The target is CO weal-nitrogenase from Vibrio.

Target sequence: MGSVDYRTSSLFEKNEYQDRDKEQNEEMLDRIISHIDKGGANAFWEQFKQKAEQMRANQGHIPDAQYLLHSNVYYIRDFLEAHNDQQGLDLLDKLESDCF

Starting binder sequence: SRLKEILYKYQKLAGEVKTKEEMLELLLEFVEELAEELSPKVAREVKKEFTEENLKKVIDKFAKNASPEEYPEIAGFIAYRILPKVNRIKAAN

Here is the predicted structure of the unmutated complex.
């Protein structure tokens, strides 16, 4: 099995936002993948897409969208800015606000 | 915010992590930099929560079956999850 089991770690008090943000995390992931499909080659983002596809197929080490997004918030913000995706930036701000 | 700027700095640096020891060093530096932006009381509580021993346990748990290629993501994820804990400590003090 390869997926990281982060939900039982001391970094989570409870699984309190597990279901609340699931749809929005998937929406963000779809938005990022859409930009990747339209953009030119970039090794990081091609690998990001592959990780997302593996995660959705229940393969690899990525347990869910939340893990993939939280691991890469800096890169995602930079990517959305580069694509002038204000709706994506607003959604990212909302997701961060719900966590922080 | 200043704490989020520090998080972004360290998520960028996490991209260079190649070993568990490097991950521990990065996260300890991250905690120290966060603490510099906090009152002395909050900084002490944050450092009590994120000791070398506690961070080693978290790293070992997340990286138990991971290859080194996964370490940047694990480091970036741990860094992201530390920030809500710091904010909770701030609110309590």
């Amino acid at each position: 099995m390869g997926s990281v089991d982060y939900r039982t770690s001391s970094l989570f008090e409870k699984n309190e936002y597990q279901d609340r943000d699931k749809e929005q995390n998937e929406e963000m992931l779809d938005r990022i993948i859409s930009h990747i499909d339209k953009g030119g080659a970039n090794a990081f983002w091609e690998q990001f897409k592959q990780k997302a596809e593996q995660m959705r197929a229940n393969q690899g080490h990525i347990p869910d969208a939340q893990y993939l997004l939280h691991s890469n918030v800096y890169y995602i913000r930079d990517f959305l800015e580069a694509h002038n995706d204000q709706q994506g930036l607003d959604l990212l701000d909302k997701l961060e606000s719900d966590c922080f | 915010s200043r704490l989020k700027e520090i998080l972004y700095k360290y998520q960028k640096l996490a991209g260079e992590v190649k070993t568990k020891e490097e991950m521990l060093e990065l996260l300890l530096e991250f905690v120290e930099e966060l603490a510099e932006e906090l009152s002395p009381k909050v900084a002490r509580e944050v450092k009590k929560e994120f000791t070398e021993e506690n961070l080693k346990k978290v790293i070992d748990k997340f990286a138990k079956n991971a290859s080194p290629e996964e370490y940047p993501e694990i480091a970036g994820f741990i860094a992201y999850r530390i920030l809500p804990k710091v904010n909770r400590i701030k609110a309590a003090n």

All structures and effects on binding described here are computed predictions rather than measurements.

## Variant 1

K12M and F77N are made in the starting binder, the first incumbent. Its Lys12 contacts target Tyr74 and Tyr75, while its Phe77 sits among target Tyr6, Phe12, Tyr67, His70 and Ser71. Predicted binding for this variant is far weaker than the incumbent's, and it is discarded. No reliable bound arrangement emerges. A small polar asparagine probably fills the aromatic site poorly, although its effect is not isolated.

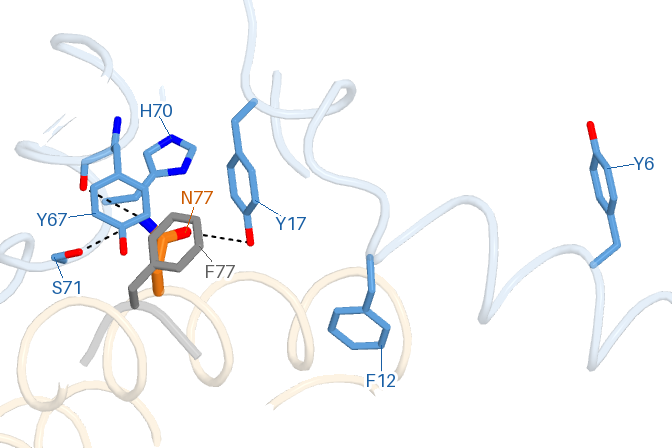
F77N is shown near target Tyr6, Phe12, Tyr67 and His70, with the old side chain gray, the new one orange and target residues blue. The close-ups each come from a single predicted structure, whose polar contacts are dashed; the text counts only contacts that most of the models share.

## Variant 2

E70L, E73D, I74V and F77Y all fall in binder helix 5. Besides Phe77, they replace Glu70, which touches target His61; Glu73, which bonds to target Lys51, His61 and Ser71; and Ile74, which grazes target Tyr67. The changes are expected to leave the binder much less able to bind, and are dropped. Its placement is too uncertain for contacts to identify a cause.

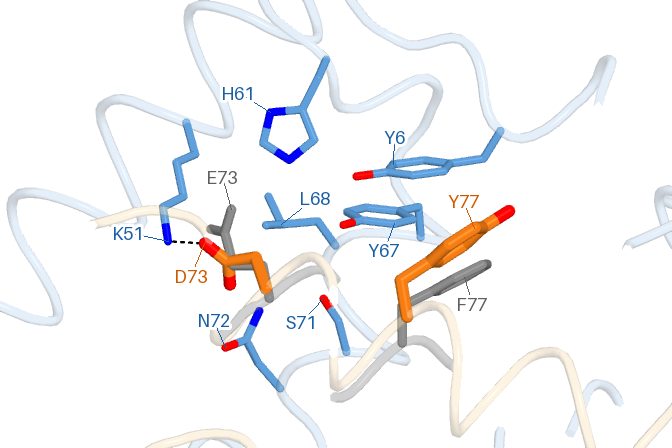
E73D and F77Y appear with target Lys51, His61, Tyr67 and Ser71.

## Variant 3

F77Y and Y80F add a hydroxyl to one binder ring and remove it from another. Binder Tyr80 lies against target His70, Val73, Cys99 and Phe100. The variant shows essentially unchanged predicted binding, so the incumbent stays. Binder Phe80 keeps the same partners, while Tyr77 holds target Tyr67, His70 and Ser71 but loses Tyr6 and Phe12. The rings appear to matter more than their hydroxyls.

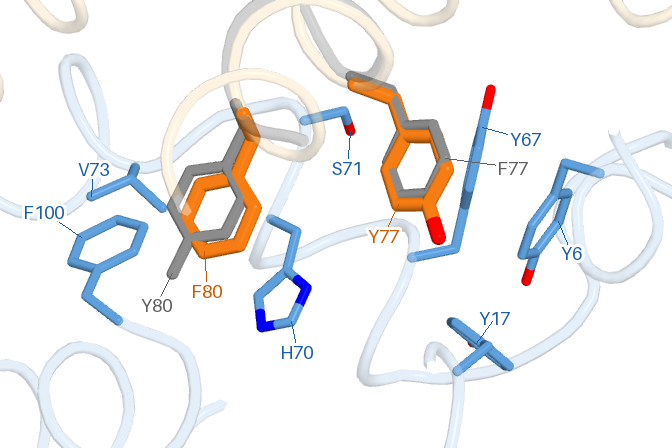
F77Y and Y80F are drawn beside target Tyr67, His70, Val73 and Phe100.

## Variant 4

The changes are L7I, K61R, I78A and R88L. Binder Lys61 hydrogen-bonds to target Thr8, binder Arg88 forms a salt bridge with target Glu13, and the other two make only marginal contact. In the prediction, this variant engages the target far less strongly than the incumbent, which remains. Binder Arg61 bonds to the backbone of target Phe12 instead, and Leu88 has no stable partner. The lost charge pair and reduced bulk at position 78 may both contribute.

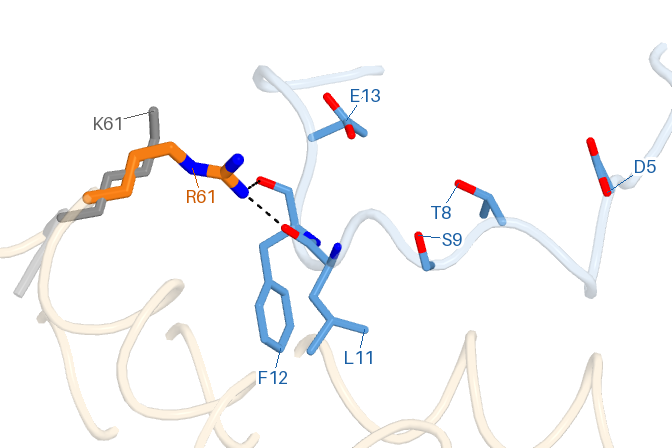
K61R is shown with target Thr8, Ser9 and Phe12.

## Variant 5

Here Y80F returns with V58A and R81K. Binder Val58 touches target Leu11, and binder Arg81 rests on target Leu11, Phe12 and Tyr17. Computed binding is stronger than the incumbent's, and all three changes are carried forward. Ala58 and Phe80 preserve their predecessors' contacts, while Lys81 stays against target Phe12 and Tyr17 and gains a hydrogen bond to His70. That bond may help, but the benefit cannot be assigned to one change.

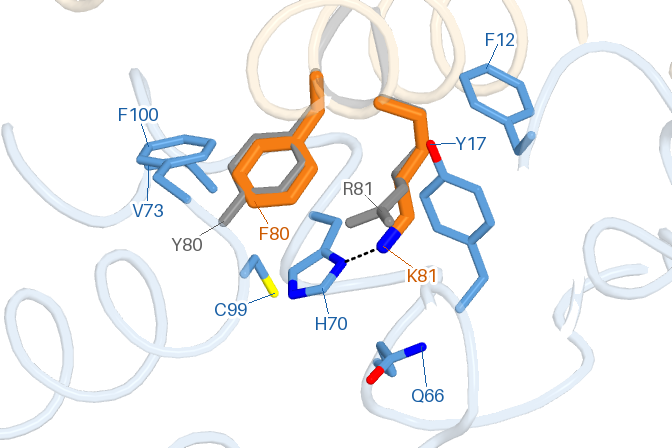
Y80F and R81K appear with target Phe12, Tyr17, His70 and Phe100.

## Variant 6

L55I alters a binder residue with no lasting target contact, and F80L replaces the ring facing target His70, Val73, Cys99 and Phe100. The pair is predicted to leave the binder far less able to bind, and is not kept. Ile55 still lacks a partner, Leu80 no longer reaches target Cys99, and binder Gln11 loses its backbone bond to target Tyr75. Leucine plausibly covers this patch less fully than a flat ring.

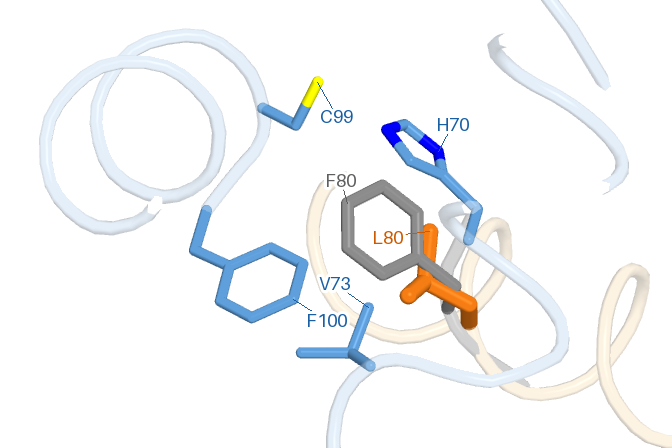
F80L is drawn against target His70, Val73, Cys99 and Phe100.

## Variant 7

This variant combines Q11L, K12P, S67M and E73K. Binder Gln11 hydrogen-bonds to the target backbone at His70, Ser71, Val73 and Tyr74. Lys12 touches target Tyr74, Ser67 has no steady partner, and Glu73 pairs with target Lys51. The variant shows much poorer predicted binding and is rejected, with no dependable docking. Leucine cannot supply glutamine's side-chain bonds, proline disrupts helices, and lysine would face a like charge, so several causes are plausible.

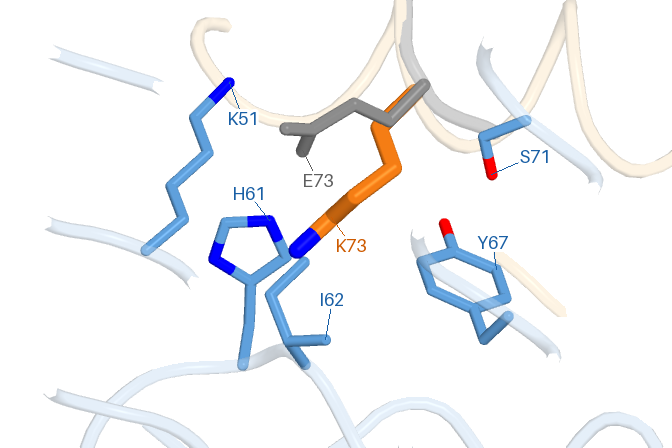
E73K is laid onto the earlier design's pose beside target Lys51, His61 and Tyr67.

## Variant 8

F50K, G76F and F80K alter binder Phe50, which touches target Leu11; Gly76, which skims target His70 and Ser71; and Phe80, which covers the patch around target Phe100. As modelled, the variant engages the target far less strongly than the incumbent and is set aside. Its bound position is unresolved. Charges replacing nonpolar rings are likely costly, and a ring at position 76 may crowd the target.

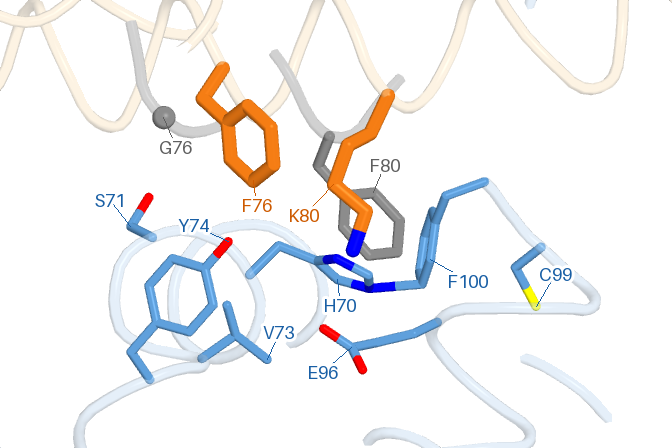
F80K and G76F are shown with target His70, Ser71, Val73 and Phe100.

## Variant 9

F80L is now joined by L7Y, S67Y and E69D. Binder Leu7 brushes target Phe100, also a partner of Phe80, whereas binder Ser67 and Glu69 make no persistent contact. Predicted binding is far weaker than that of the incumbent, which is retained. No trustworthy complex emerges. The result agrees with variant 6 in suggesting that position 80 needs a ring, though neither tests F80L alone.

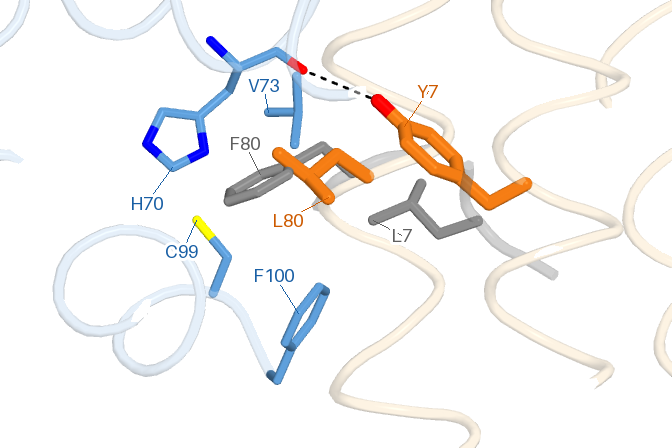
F80L and L7Y appear beside target Val73, Cys99 and Phe100.

## Variant 10

K61E reverses the charge of a binder residue contacting target Thr8 and Ser9, and E70D shortens one resting on target His61. These changes are expected to leave the binder better able to bind, and the variant becomes the incumbent. Glu61 hydrogen-bonds to target Ser9 and Asp70 keeps its partner, although binder Lys81 loses its bond to target His70. A carboxylate is a good acceptor for a serine hydroxyl, which may explain part of the gain.

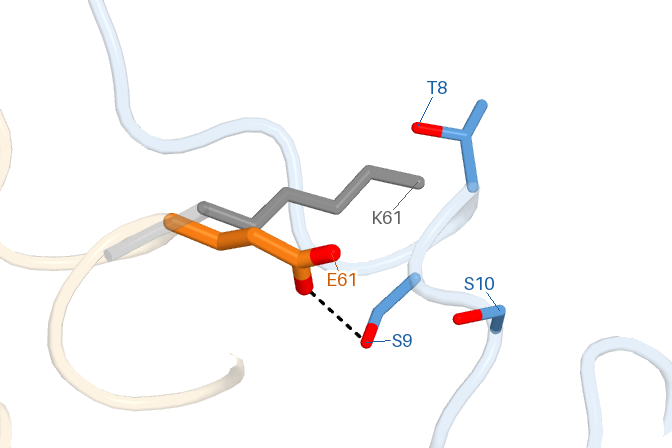
K61E is drawn with target Thr8, Ser9 and Ser10.

## Variant 11

The changes are F62E, E73D and K81L. Binder Phe62 contacts target Val4, Tyr6, Ser9 and Phe12; Glu73 bonds to target Lys51, His61, Tyr67 and Ser71; and Lys81 lies on target Phe12 and Tyr17. The variant shows far poorer computed binding and is dropped. Glu62 scarcely reaches the target, Asp73 loses target His61 and Tyr67, and Leu81 keeps both partners. Lost nonpolar packing at position 62 is a likely contributor.

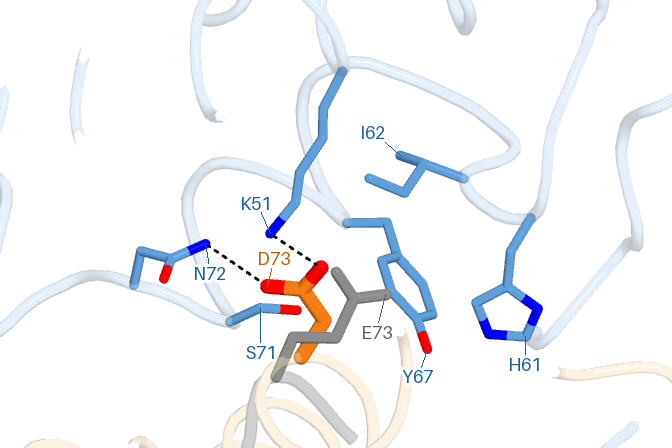
E73D is shown among target Lys51, His61, Tyr67 and Ser71.

## Variant 12

K12E, E73V and F80Y alter the binder residues facing target Tyr74, Lys51 and Phe100, respectively. This variant is predicted to engage the target much less strongly than the incumbent, which stands. Glu12 and Tyr80 retain the earlier contacts. Val73 nestles against target Lys51, Ile62, Tyr67 and Ser71 but forms no salt bridge or hydrogen bond, suggesting that packing cannot replace an acid here.

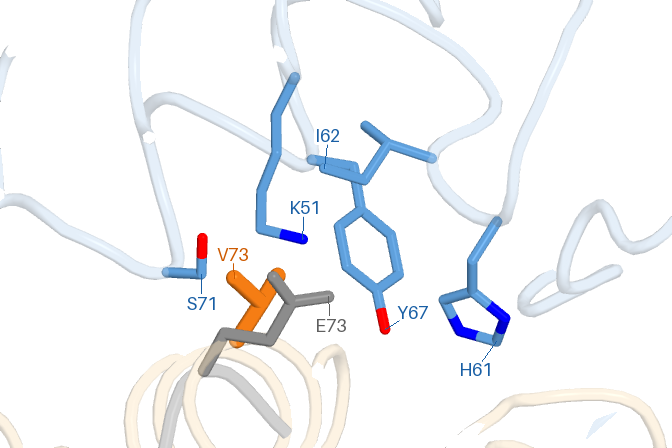
E73V appears with target Lys51, Ile62, Tyr67 and Ser71.

## Variant 13

E61Q, F62S, E73R and L83F come together. Binder Glu61 and Phe62 meet the target around Ser9, Glu73 pairs with target Lys51, and Leu83 touches target Phe100. Modelled binding is far weaker than the incumbent's, and nothing is carried forward. Gln61 and Phe83 keep their partners, but Ser62 makes only faint contact, and Arg73 loses the salt bridge while still bonding to target Tyr67. Reduced packing and a positive charge near target Lys51 probably both hurt.

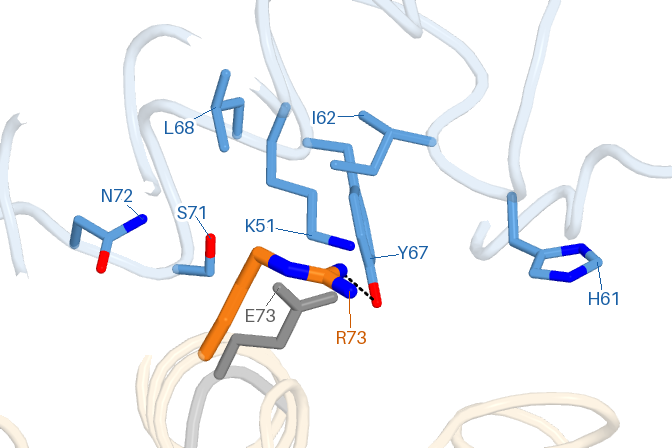
E73R is drawn near target Lys51, Ile62, Tyr67 and Ser71.

## Variant 14

L83Y enlarges a binder residue touching target Phe100, and K85Q neutralizes one beside target Glu13. The pair is expected to leave the binder much less able to bind, and is discarded. Tyr83 keeps its partner, while Gln85 touches target Phe12 and bonds to Glu16. Binder Tyr8 loses target Val73, and binder Gln11 loses its bond to target Ser71, so the larger ring may displace helix 1. The lost charge could also matter.

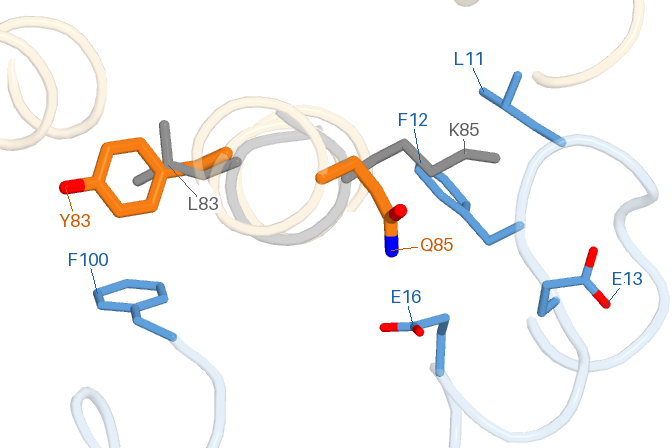
K85Q and L83Y are shown with target Phe12, Glu13, Glu16 and Phe100.

## Variant 15

This variant carries E5K, E49L, F62M and E73D. Binder Glu5 and Glu49 have little or no target contact, Phe62 touches target Val4, Tyr6, Ser9 and Phe12, and Glu73 pairs with target Lys51. The variant shows better predicted binding and becomes the incumbent. Met62 lies along target Arg7, Thr8, Ser9, Phe12 and Tyr17, and Asp73 keeps the salt bridge while adding a bond to target Asn72. Flexible methionine may follow the target loop better. E73D also occurs in two rejected variants, so its own contribution is uncertain.

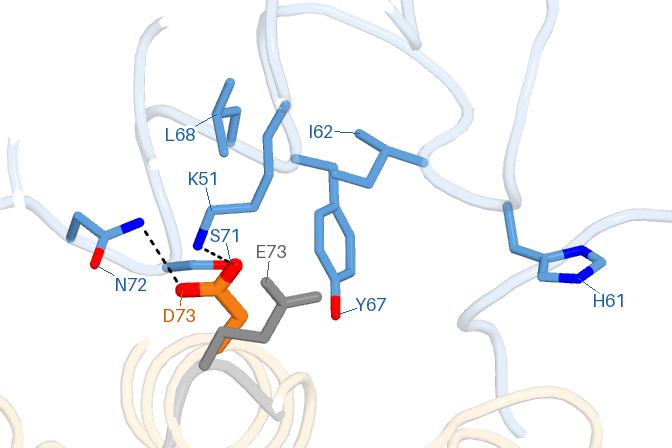
E73D appears beside target Lys51, Ser71 and Asn72.

## Variant 16

A58Q and L83I alter binder residues touching target Leu11 and Phe100, respectively. As computed, the variant engages the target about as strongly as the incumbent, which is kept. Ile83 preserves its contact, and Gln58 adds target Phe12 and a bond to Ser9. However, binder Glu61 and Met62 both lose target Ser9, and Met62 also loses target Phe12, so the gains and losses may cancel.

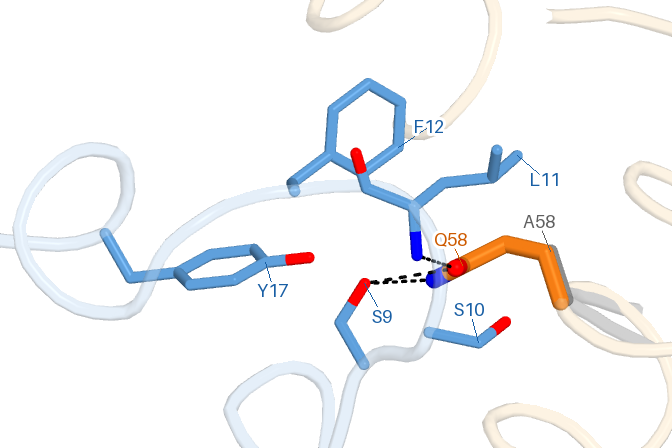
A58Q is drawn with target Ser9, Leu11 and Phe12.

## Variant 17

The changes are K4A, N54Q, E69M and F77T. Binder Lys4 forms a salt bridge with target Glu96, Asn54 touches target Leu11, Glu69 grazes target Gln47, and Phe77 sits against target Tyr17, Tyr67, His70 and Ser71. Predicted binding is far weaker than the incumbent's, and the variant is rejected. It cannot be placed reliably, plausibly because both an aromatic anchor and a charge pair are removed.

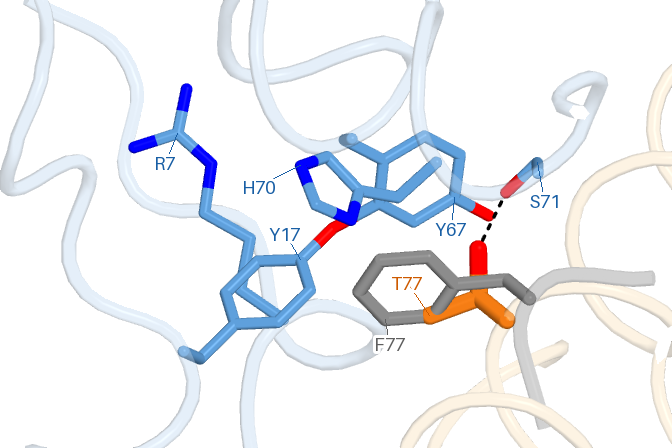
F77T is shown among target Tyr17, Tyr67, His70 and Ser71.

## Variant 18

L7F, A58E, M62I and F77Q alter binder Leu7 near target Phe100, Ala58 on target Leu11, Met62 along the loop around target Ser9, and Phe77 in its aromatic site. They are predicted to leave the binder far less able to bind, so the incumbent stays. Glu58 bonds to target Tyr17, which is also Ile62's only partner. Gln77 contacts target Tyr67 and Ser71 but loses Tyr17 and His70. New hydrogen bonds apparently fail to offset the lost packing.

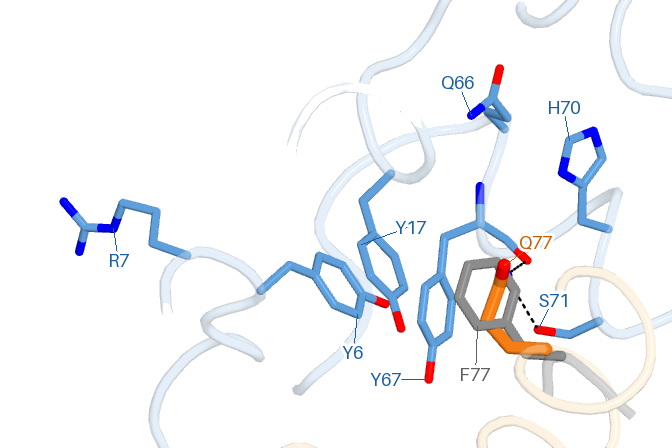
F77Q appears with target Tyr17, Tyr67, His70 and Ser71.

## The resulting design

The best design is variant 15, which accumulates E5K, E49L, V58A, K61E, F62M, E70D, E73D, Y80F and R81K. Its predicted binding is far better than the starting binder's, and its interface is modelled with confidence.

Final binder sequence: SRLKKILYKYQKLAGEVKTKEEMLELLLEFVEELAEELSPKVAREVKKLFTEENLKKAIDEMAKNASPEDYPDIAGFIAFKILPKVNRIKAAN

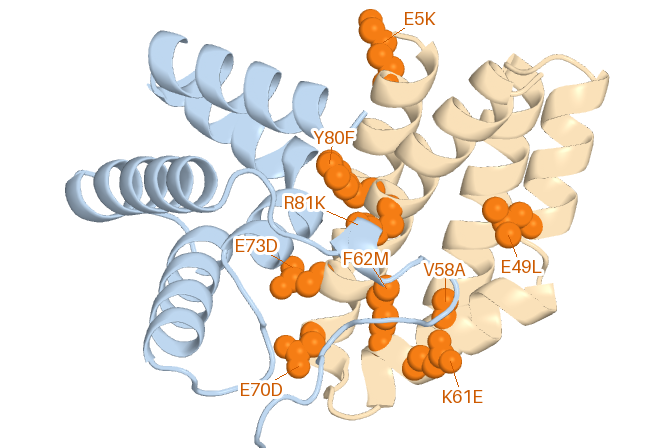
The final complex shows the target in pale blue and the binder in pale orange, with side chains that differ from the start as orange spheres.

## What the predictions favor

Because every variant combines changes, preferences at single positions are inferences. The predictions favor aromatic rings at binder positions 77 and 80, the first against target Tyr67 and His70 and the second against target Val73, Cys99 and Phe100. Phenylalanine serves at both, and tyrosine appears tolerable. Position 73 suits an acid paired with target Lys51. Along the loop around target Ser9, the favored combination is a hydrogen-bonding glutamate at 61 and a sizeable nonpolar residue, such as methionine, at 62.

The favored design also keeps binder Lys4 and Tyr8 bonded to target Glu96, Gln11 bonded to the target backbone, and Lys85 and Arg88 paired with target Glu16. Leucine or isoleucine fits at 83. The predictions argue against nonaromatic residues at 77 or 80, a nonpolar or positive residue at 73, small polar or acidic residues at 62, rings at 83, and removal of the positive charges at 85 and 88.